Researcher: The binder covers a mostly helical surface of a bacterial HAD family phosphatase, where a nonpolar patch sits among charged side chains.

The target sequence is MYKAVLFDFDGIILQSAGTHARIWKEILLNEFDLEIDARDIYLDEGRPTTDIALSIFKKYNLEISHEEAHRIAEKKQAAYFNAKTPDFYPEAPGVVEYLKEKGILTAVVTGTRRANIDRVLTPHIKGLFNDFITAERYTNGKPHPEPFLNGAKHLGVDPQESIVVENAPLGVRAAKAAGAHVIAVCTTLSAEDLHEADEILPDFHALQVRFRELFD

The starting minibinder is MILTIEEYKEQYEKAKGFYDQLMKILDEMKENGADSKDIIDMIILVLDANDFVDKIDWIIDEKEIEERQ

Folding the sequences together gives this model.
């Protein structure tokens, strides 16, 4: 039935959500005296980075030009690139290896830049995926369906033949809009936050069990 | 003017070489204790260079897909 799995990266493959939130908090506090909650970042995960800056300022009823939002986004991306590399979720490489062994095509579909992928993935882990749809590979980011549509297109499958694995509401919306089957994993947010998904799983262990039910 | 897939691959390798040079400079700056603002500015350049590499790679990927269809 399903021929492909499209994975989000941050909060699914890489334990990076906390690092992203910490860096946003530091920049916004230091440059704008703006104290935000990490949840603000978790809810916006998946958006292009400039759009995250715009969204945060709007949420706090502050004005910011697009030019300054872009400058802040550049600083955030550079700070993230400079930060200590987060760990993989321990189960993630094994899950992708399992799917590859079952002949299921896989891609990463992410709001992050290719440089961040290349910095953290070894050649072995990178080789487990069939493709990477990073921020440079689309015009309209999550929650727009384009990133997942591009992922399905590049794998040569219909979106309806794809499972999307996500941990963020915007990614869930993007995947649903693309017509994929959406499995959310509660790595960063609660089931209540992820309610639009077709399935909601508590952790990677549950995901492994579910994939064996689907593909064994 | 229309570039072939092989000509795009040549441009990819040149762009990758430039990116590799910037990464070496960044590593040297860190080893020599460069100011944090200068390191951040260099990283911005590194990230822009990588975007360019990836854009060429994307063009190659799209063209290879078209040839298989």
């Amino acid at each position: 039935m399903y021929k492909a799995v499209l994975f989000d990266f941050d909060g699914i493959i890489l334990q990076s959500a906390g690092t992203h939130a910490r860096i946003w908090k530091e920049i916004l506090l230091n440059e704008f005296d703006l104290e935000i909650d990490a949840r603000d970042i978790y809810l916006d995960e998946g958006r292009p980075t400039t759009d995250i800056a715009l969204s945060i300022f709007k949420k706090y009823n502050l004005e910011i030009s697009h030019e300054e939002a872009h400058r802040i986004a550049e600083k955030k991306q550079a700070a993230y690139f400079n930060a200590k590399t987060p760990d993989f979720y321990p189960e993630a490489p094994g899950v992708v290896e399992y799917l590859k062994e079952k002949g299921i095509l896989t891609a990463v579909v992410t709001g992050t830049r290719r440089a961040n992928i290349d910095r953290v993935l070894t050649p072995h882990i990178k080789g487990l995926f069939n493709d990477f749809i990073t921020a440079e590979r689309y015009t309209n980011g999550k929650p727009h369906p384009e990133p997942f549509l591009n992922g399905a297109k590049h794998l040569g499958v219909d979106p309806q033949e794809s499972i999307v694995v996500e941990n963020a509401p915007l990614g869930v919306r993007a995947a649903k809009a693309a017509g994929a089957h959406v499995i959310a994993v509660c790595t960063t947010l609660s089931a209540e936050d992820l309610h639009e998904a077709d399935e909601i799983l508590p952790d990677f262990h549950a995901l492994q069990v579910r994939f064996r039910e689907l593909f064994d | 003017m229309i570039l072939t897939i092989e000509e795009y691959k040549e441009q990819y390798e040149k762009a990758k070489g430039f990116y590799d040079q910037l990464m070496k400079i960044l590593d040297e700056m860190k080893e020599n204790g460069a100011d944090s603002k200068d390191i951040i500015d260099m990283i911005i350049l590194v990230l822009d260079a990588n975007d360019f590499v990836d854009k060429i790679d994307w063009i190659i990927d799209e063209k290879e897909i078209e040839e298989r269809q």

Modeller: The binder's second helix runs from the target's E74, A78 and F81, past R113, R114, E136 and R137, to H154. All structures and outcomes here are computed, not measured.

Researcher: Take K to R at position 30. The lysine hydrogen-bonds to the target's N82.

Modeller: Predicted binding is about the same. Arginine makes that bond too, so either donor seems adequate. The starting design remains the incumbent.

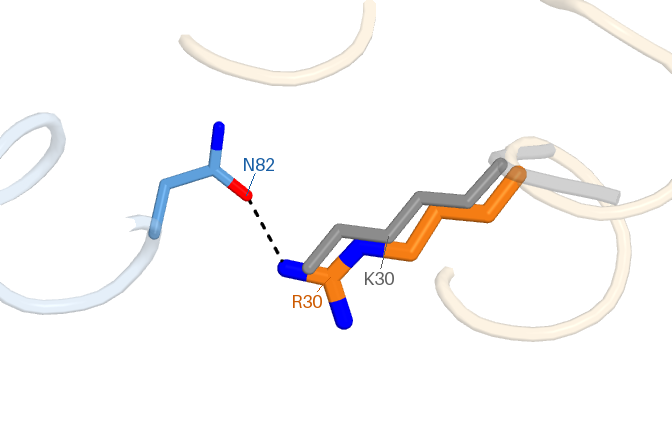
K to R at position 30 beside N82, with the old side chain gray, the new one orange and target residues blue. Throughout, dashed lines are the polar contacts of just the one model drawn; the discussion ignores those that don't recur across predictions.

Researcher: What about I to E at position 44, where isoleucine lies against the target's E74?

Modeller: That is predicted to diminish binding, so it is dropped. Glutamate only grazes the target's A78, and binder D48 loses its salt bridge to target R113. An acid probably sits poorly near E74.

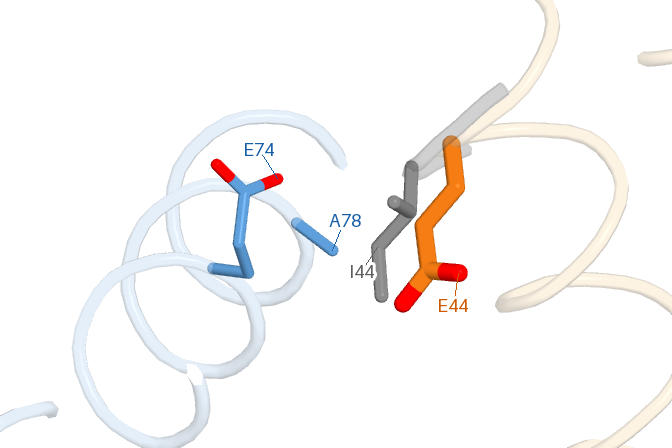
I to E at position 44, with target E74 and A78.

Researcher: Suppose I to Q at position 39 comes with I to L at position 40. The old residues respectively brush target N82 and rest on target A78.

Modeller: The modelled interaction gets weaker, and neither is kept. Q39 has no lasting contact and L40 hardly reaches A78, but either change could be responsible.

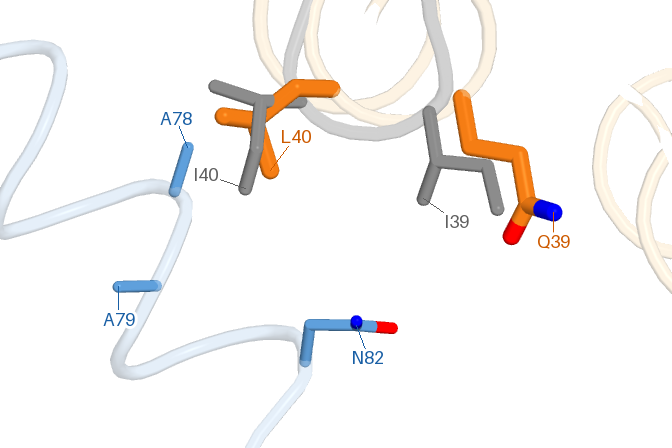
I to Q at position 39 and I to L at position 40, with target A78, A79 and N82.

Researcher: And D to H at position 54? The aspartate forms salt bridges with target R114 and R137, close to E136.

Modeller: This is expected to enhance affinity, and the variant becomes the incumbent. Histidine lies against R114 and E136. Removing repulsion from E136 plausibly outweighs the lost salt bridges.

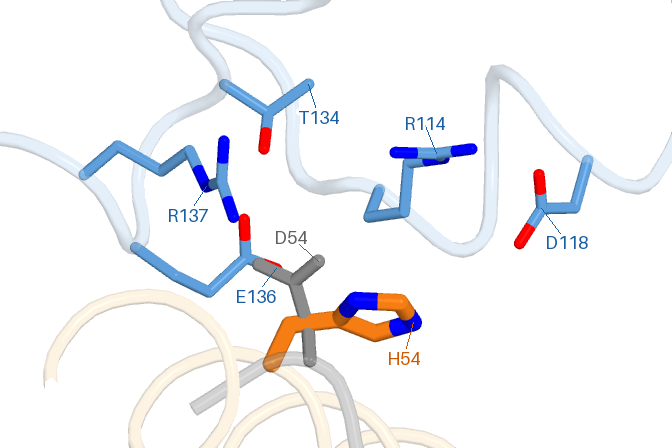
D to H at position 54, with target R114, E136 and R137.

Researcher: How about I to L at position 39 with W to D at position 58? I39 skims target N82, while W58 rests on target R137, N150 and H154.

Modeller: The modelled interaction gets much weaker, so the incumbent stands. L39 makes no stable contact. D58 pairs with R137, while binder D57 loses that pairing. Losing the broad aromatic surface is the likely cause, though the changes aren't separated.

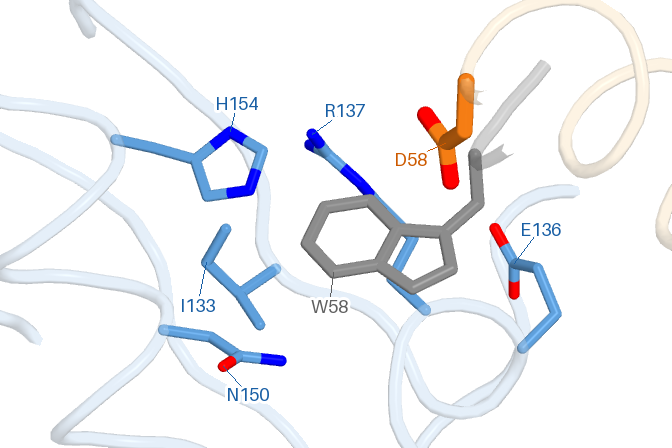
W to D at position 58, with target R137, N150 and H154.

Researcher: Consider L to Y at position 47. Leucine nestles against target Q77, F81 and R113.

Modeller: Expected affinity hardly moves, and leucine stays. Tyrosine keeps those partners, reaches target A115, and hydrogen-bonds to target N116 and the Q77 backbone. Those bonds may merely repay the cost of taking its hydroxyl out of water.

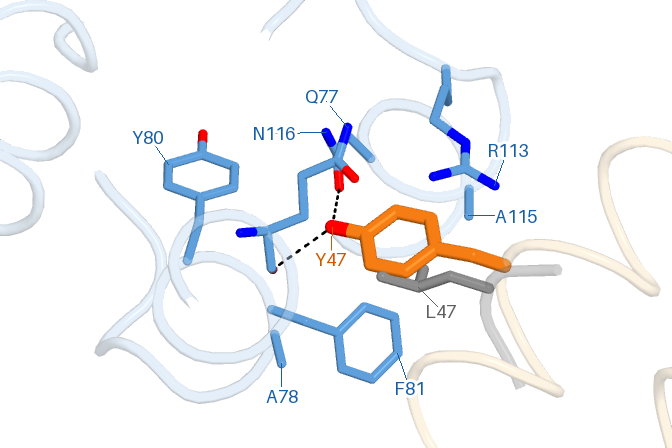
L to Y at position 47, with target Q77, F81, R113, A115 and N116.

Researcher: What of D to K at position 48 with N to S at position 50? D48 pairs with target R113 but lies near E74. N50 touches target A115 and hydrogen-bonds to its backbone.

Modeller: The pair is predicted to boost binding, and both join H54 in the incumbent. K48 forms a salt bridge with E74, while S50 only brushes A115. Turning repulsion into attraction is a plausible reason, but neither change appears alone.

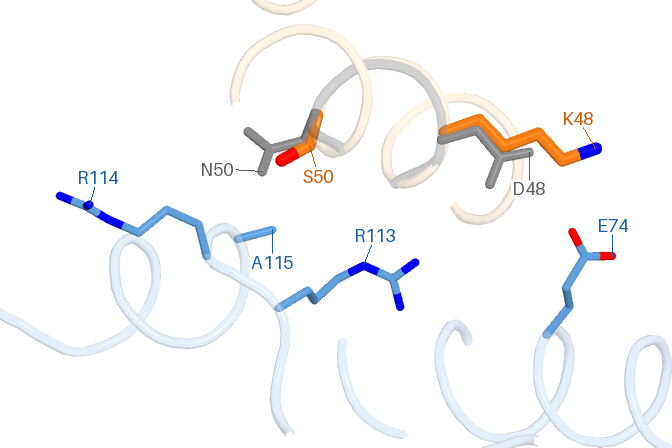
D to K at position 48 and N to S at position 50, with target E74, R113 and A115.

Researcher: What happens with I to T at position 40, where isoleucine rests on target A78?

Modeller: Predicted binding holds level, and isoleucine is retained. Threonine scarcely touches A78, which suggests that looser packing there isn't enough to explain the earlier result with Q39 and L40.

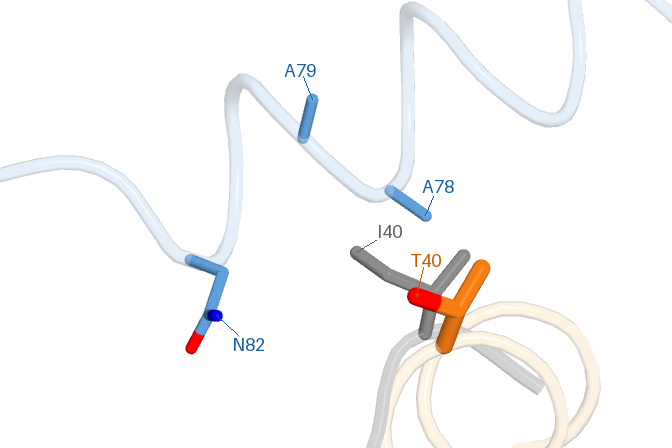
I to T at position 40, with target A78, A79 and N82.

Researcher: And M to Q at position 42? Methionine has no steady target partner.

Modeller: The modelled interaction is essentially unchanged. Glutamine finds no partner either, presumably being too far away. Methionine stays.

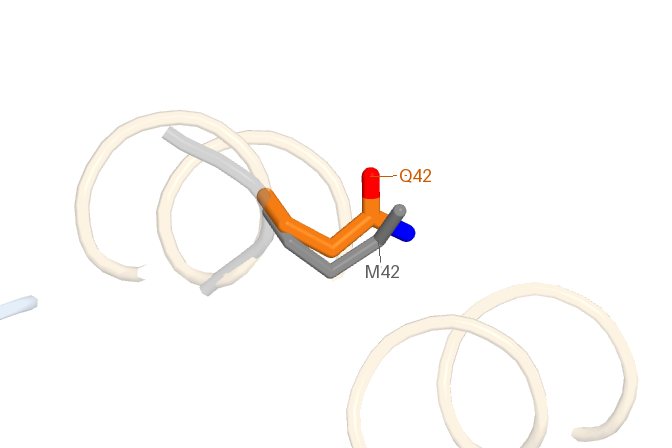
M to Q at position 42, with no target residue near enough to draw.

Researcher: Take H to D at position 54, where histidine lies against target R114 and E136.

Modeller: That is expected to reduce affinity, so histidine remains. Aspartate regains its salt bridges to target R114 and R137 and hydrogen-bonds to T134, yet it again sits near E136. This supports the inference that like charge is costly here.

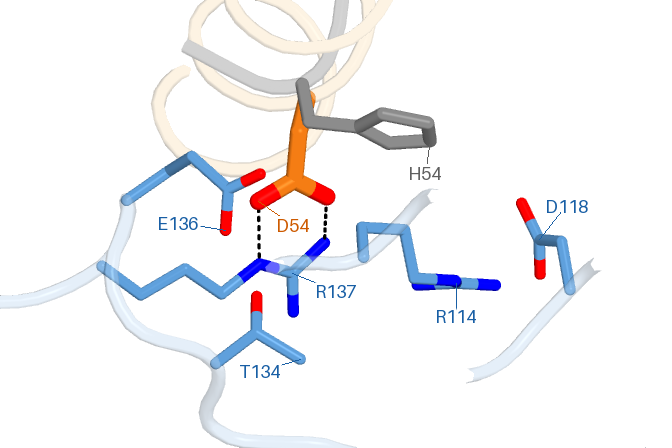
H to D at position 54, with target R114, T134, E136 and R137.

Researcher: How about I to E at position 2 with L to A at position 22? Neither old residue consistently touches the target.

Modeller: Predicted affinity is much as before, and the incumbent holds. The new residues also make no lasting contact, which probably explains it.

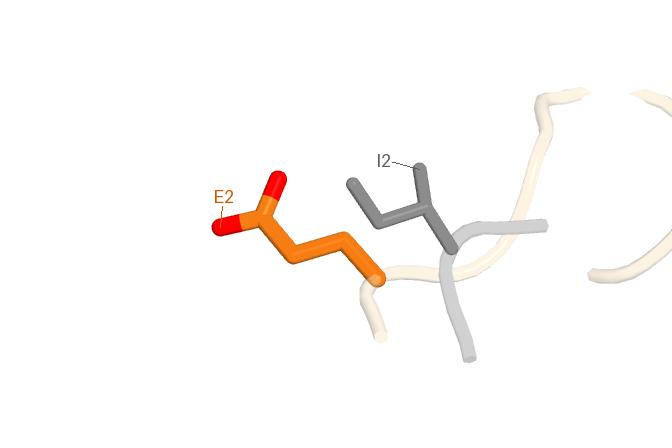
I to E at position 2, with no target residue within drawing range.

Researcher: Suppose L to V at position 47 accompanies I to W at position 65. L47 meets target Q77, F81 and R113, and I65 meets target H154.

Modeller: Together they are predicted to diminish binding, and are set aside. The shorter valine keeps Q77 and R113 but misses F81, while tryptophan lies on target K153 instead of H154. Either loss of packing could matter.

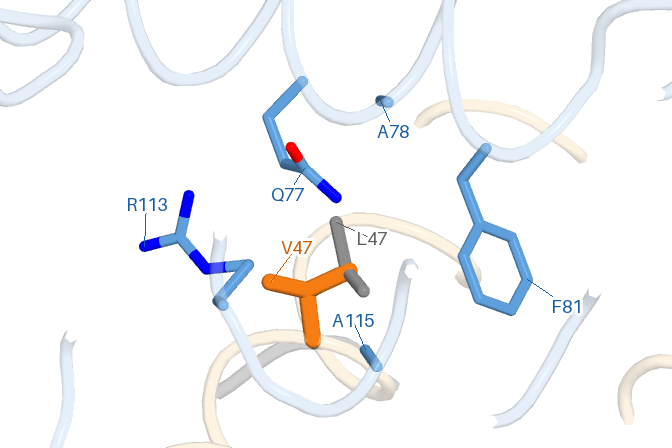
L to V at position 47, with target Q77, F81 and R113.

Researcher: What about D to S at position 57? Aspartate forms a salt bridge with target R137.

Modeller: Expected affinity is similar, and aspartate stays. Serine hydrogen-bonds to R137, so a neutral polar group seems sufficient.

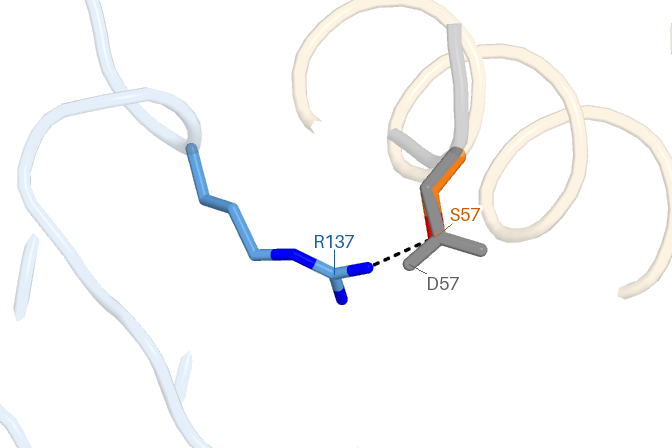
D to S at position 57, with target R137.

Researcher: And E to Q at position 62? Glutamate pairs with target K153 and hydrogen-bonds to H154.

Modeller: The modelled interaction is about as strong, and the change isn't adopted. Glutamine loses both contacts, and binder W58 leaves target N150. Perhaps water competes well for these partners, making the contacts worth little.

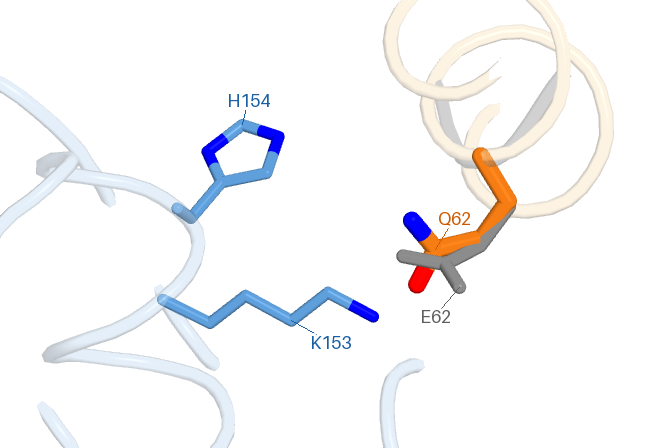
E to Q at position 62, with target K153 and H154.

Researcher: Consider E to A at position 28, where glutamate has no regular target contact.

Modeller: Binding is predicted to stay about level. Alanine has none either, so the site appears to lie outside the interface. The incumbent is unchanged.

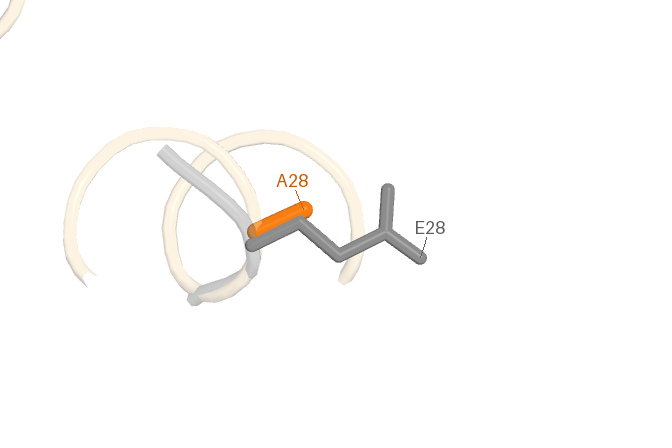
E to A at position 28, with no target residue close enough to show.

Researcher: What of K to Y at position 30 with D to I at position 61? K30 hydrogen-bonds to target N82, and D61 pairs with target R137.

Modeller: Affinity is expected to fall, so neither is kept. Y30 preserves the N82 bond, I61 only skims target R137 and H154, and binder W58 loses target N150. The missing salt bridge is a likely cause, though tyrosine could contribute.

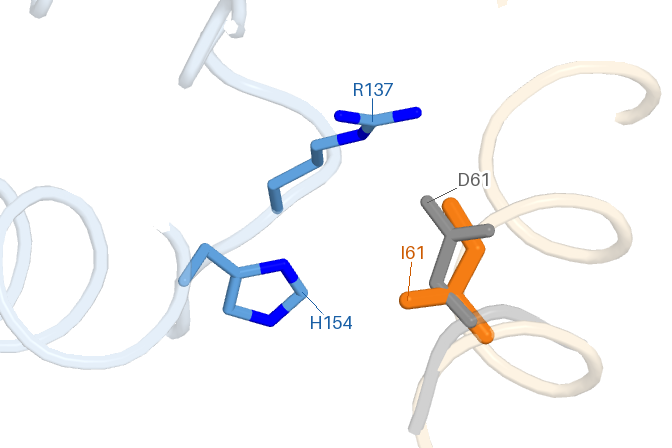
D to I at position 61, with target R137 and H154.

Researcher: Which design comes out best overall?

Modeller: The one carrying D to K at position 48, N to S at position 50 and D to H at position 54. It is predicted to bind far more strongly than the start, with a confidently modelled interface.

Its sequence is MILTIEEYKEQYEKAKGFYDQLMKILDEMKENGADSKDIIDMIILVLKASDFVHKIDWIIDEKEIEERQ

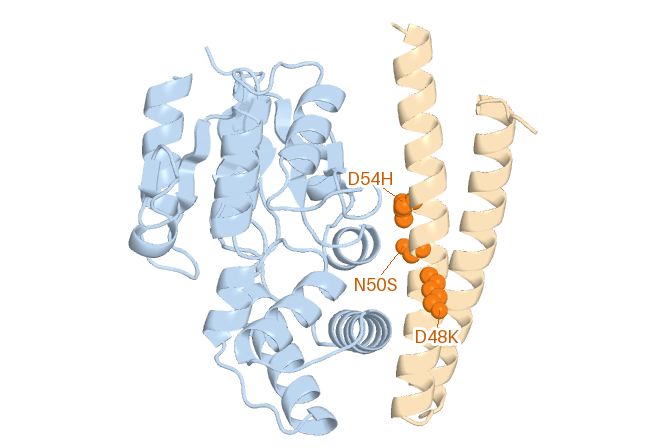
The whole final complex, with the target pale blue, the binder pale orange and side chains that differ from the start as orange spheres.

Researcher: What does this target want from a binder?

Modeller: The predictions favor nonpolar packing along the second helix: I44 against target E74, leucine or tyrosine at 47 reaching target F81, and probably W58 over target R137 and H154. Binder M23 and I43 also cover F81, though neither is varied. Positions 30 and 57 accept alternative hydrogen-bonding side chains, and 40 and 62 tolerate lost contacts.

Near the target's acids, the predictions favor histidine at 54 beside E136 and, less certainly, lysine at 48 facing E74. An acid at 61, paired with target R137, looks worth keeping. Avoid acids at 44 and 54, and be wary of shrinking 47 or 58. A salt bridge to one of this target's arginines may not pay if it also puts an acid beside a glutamate.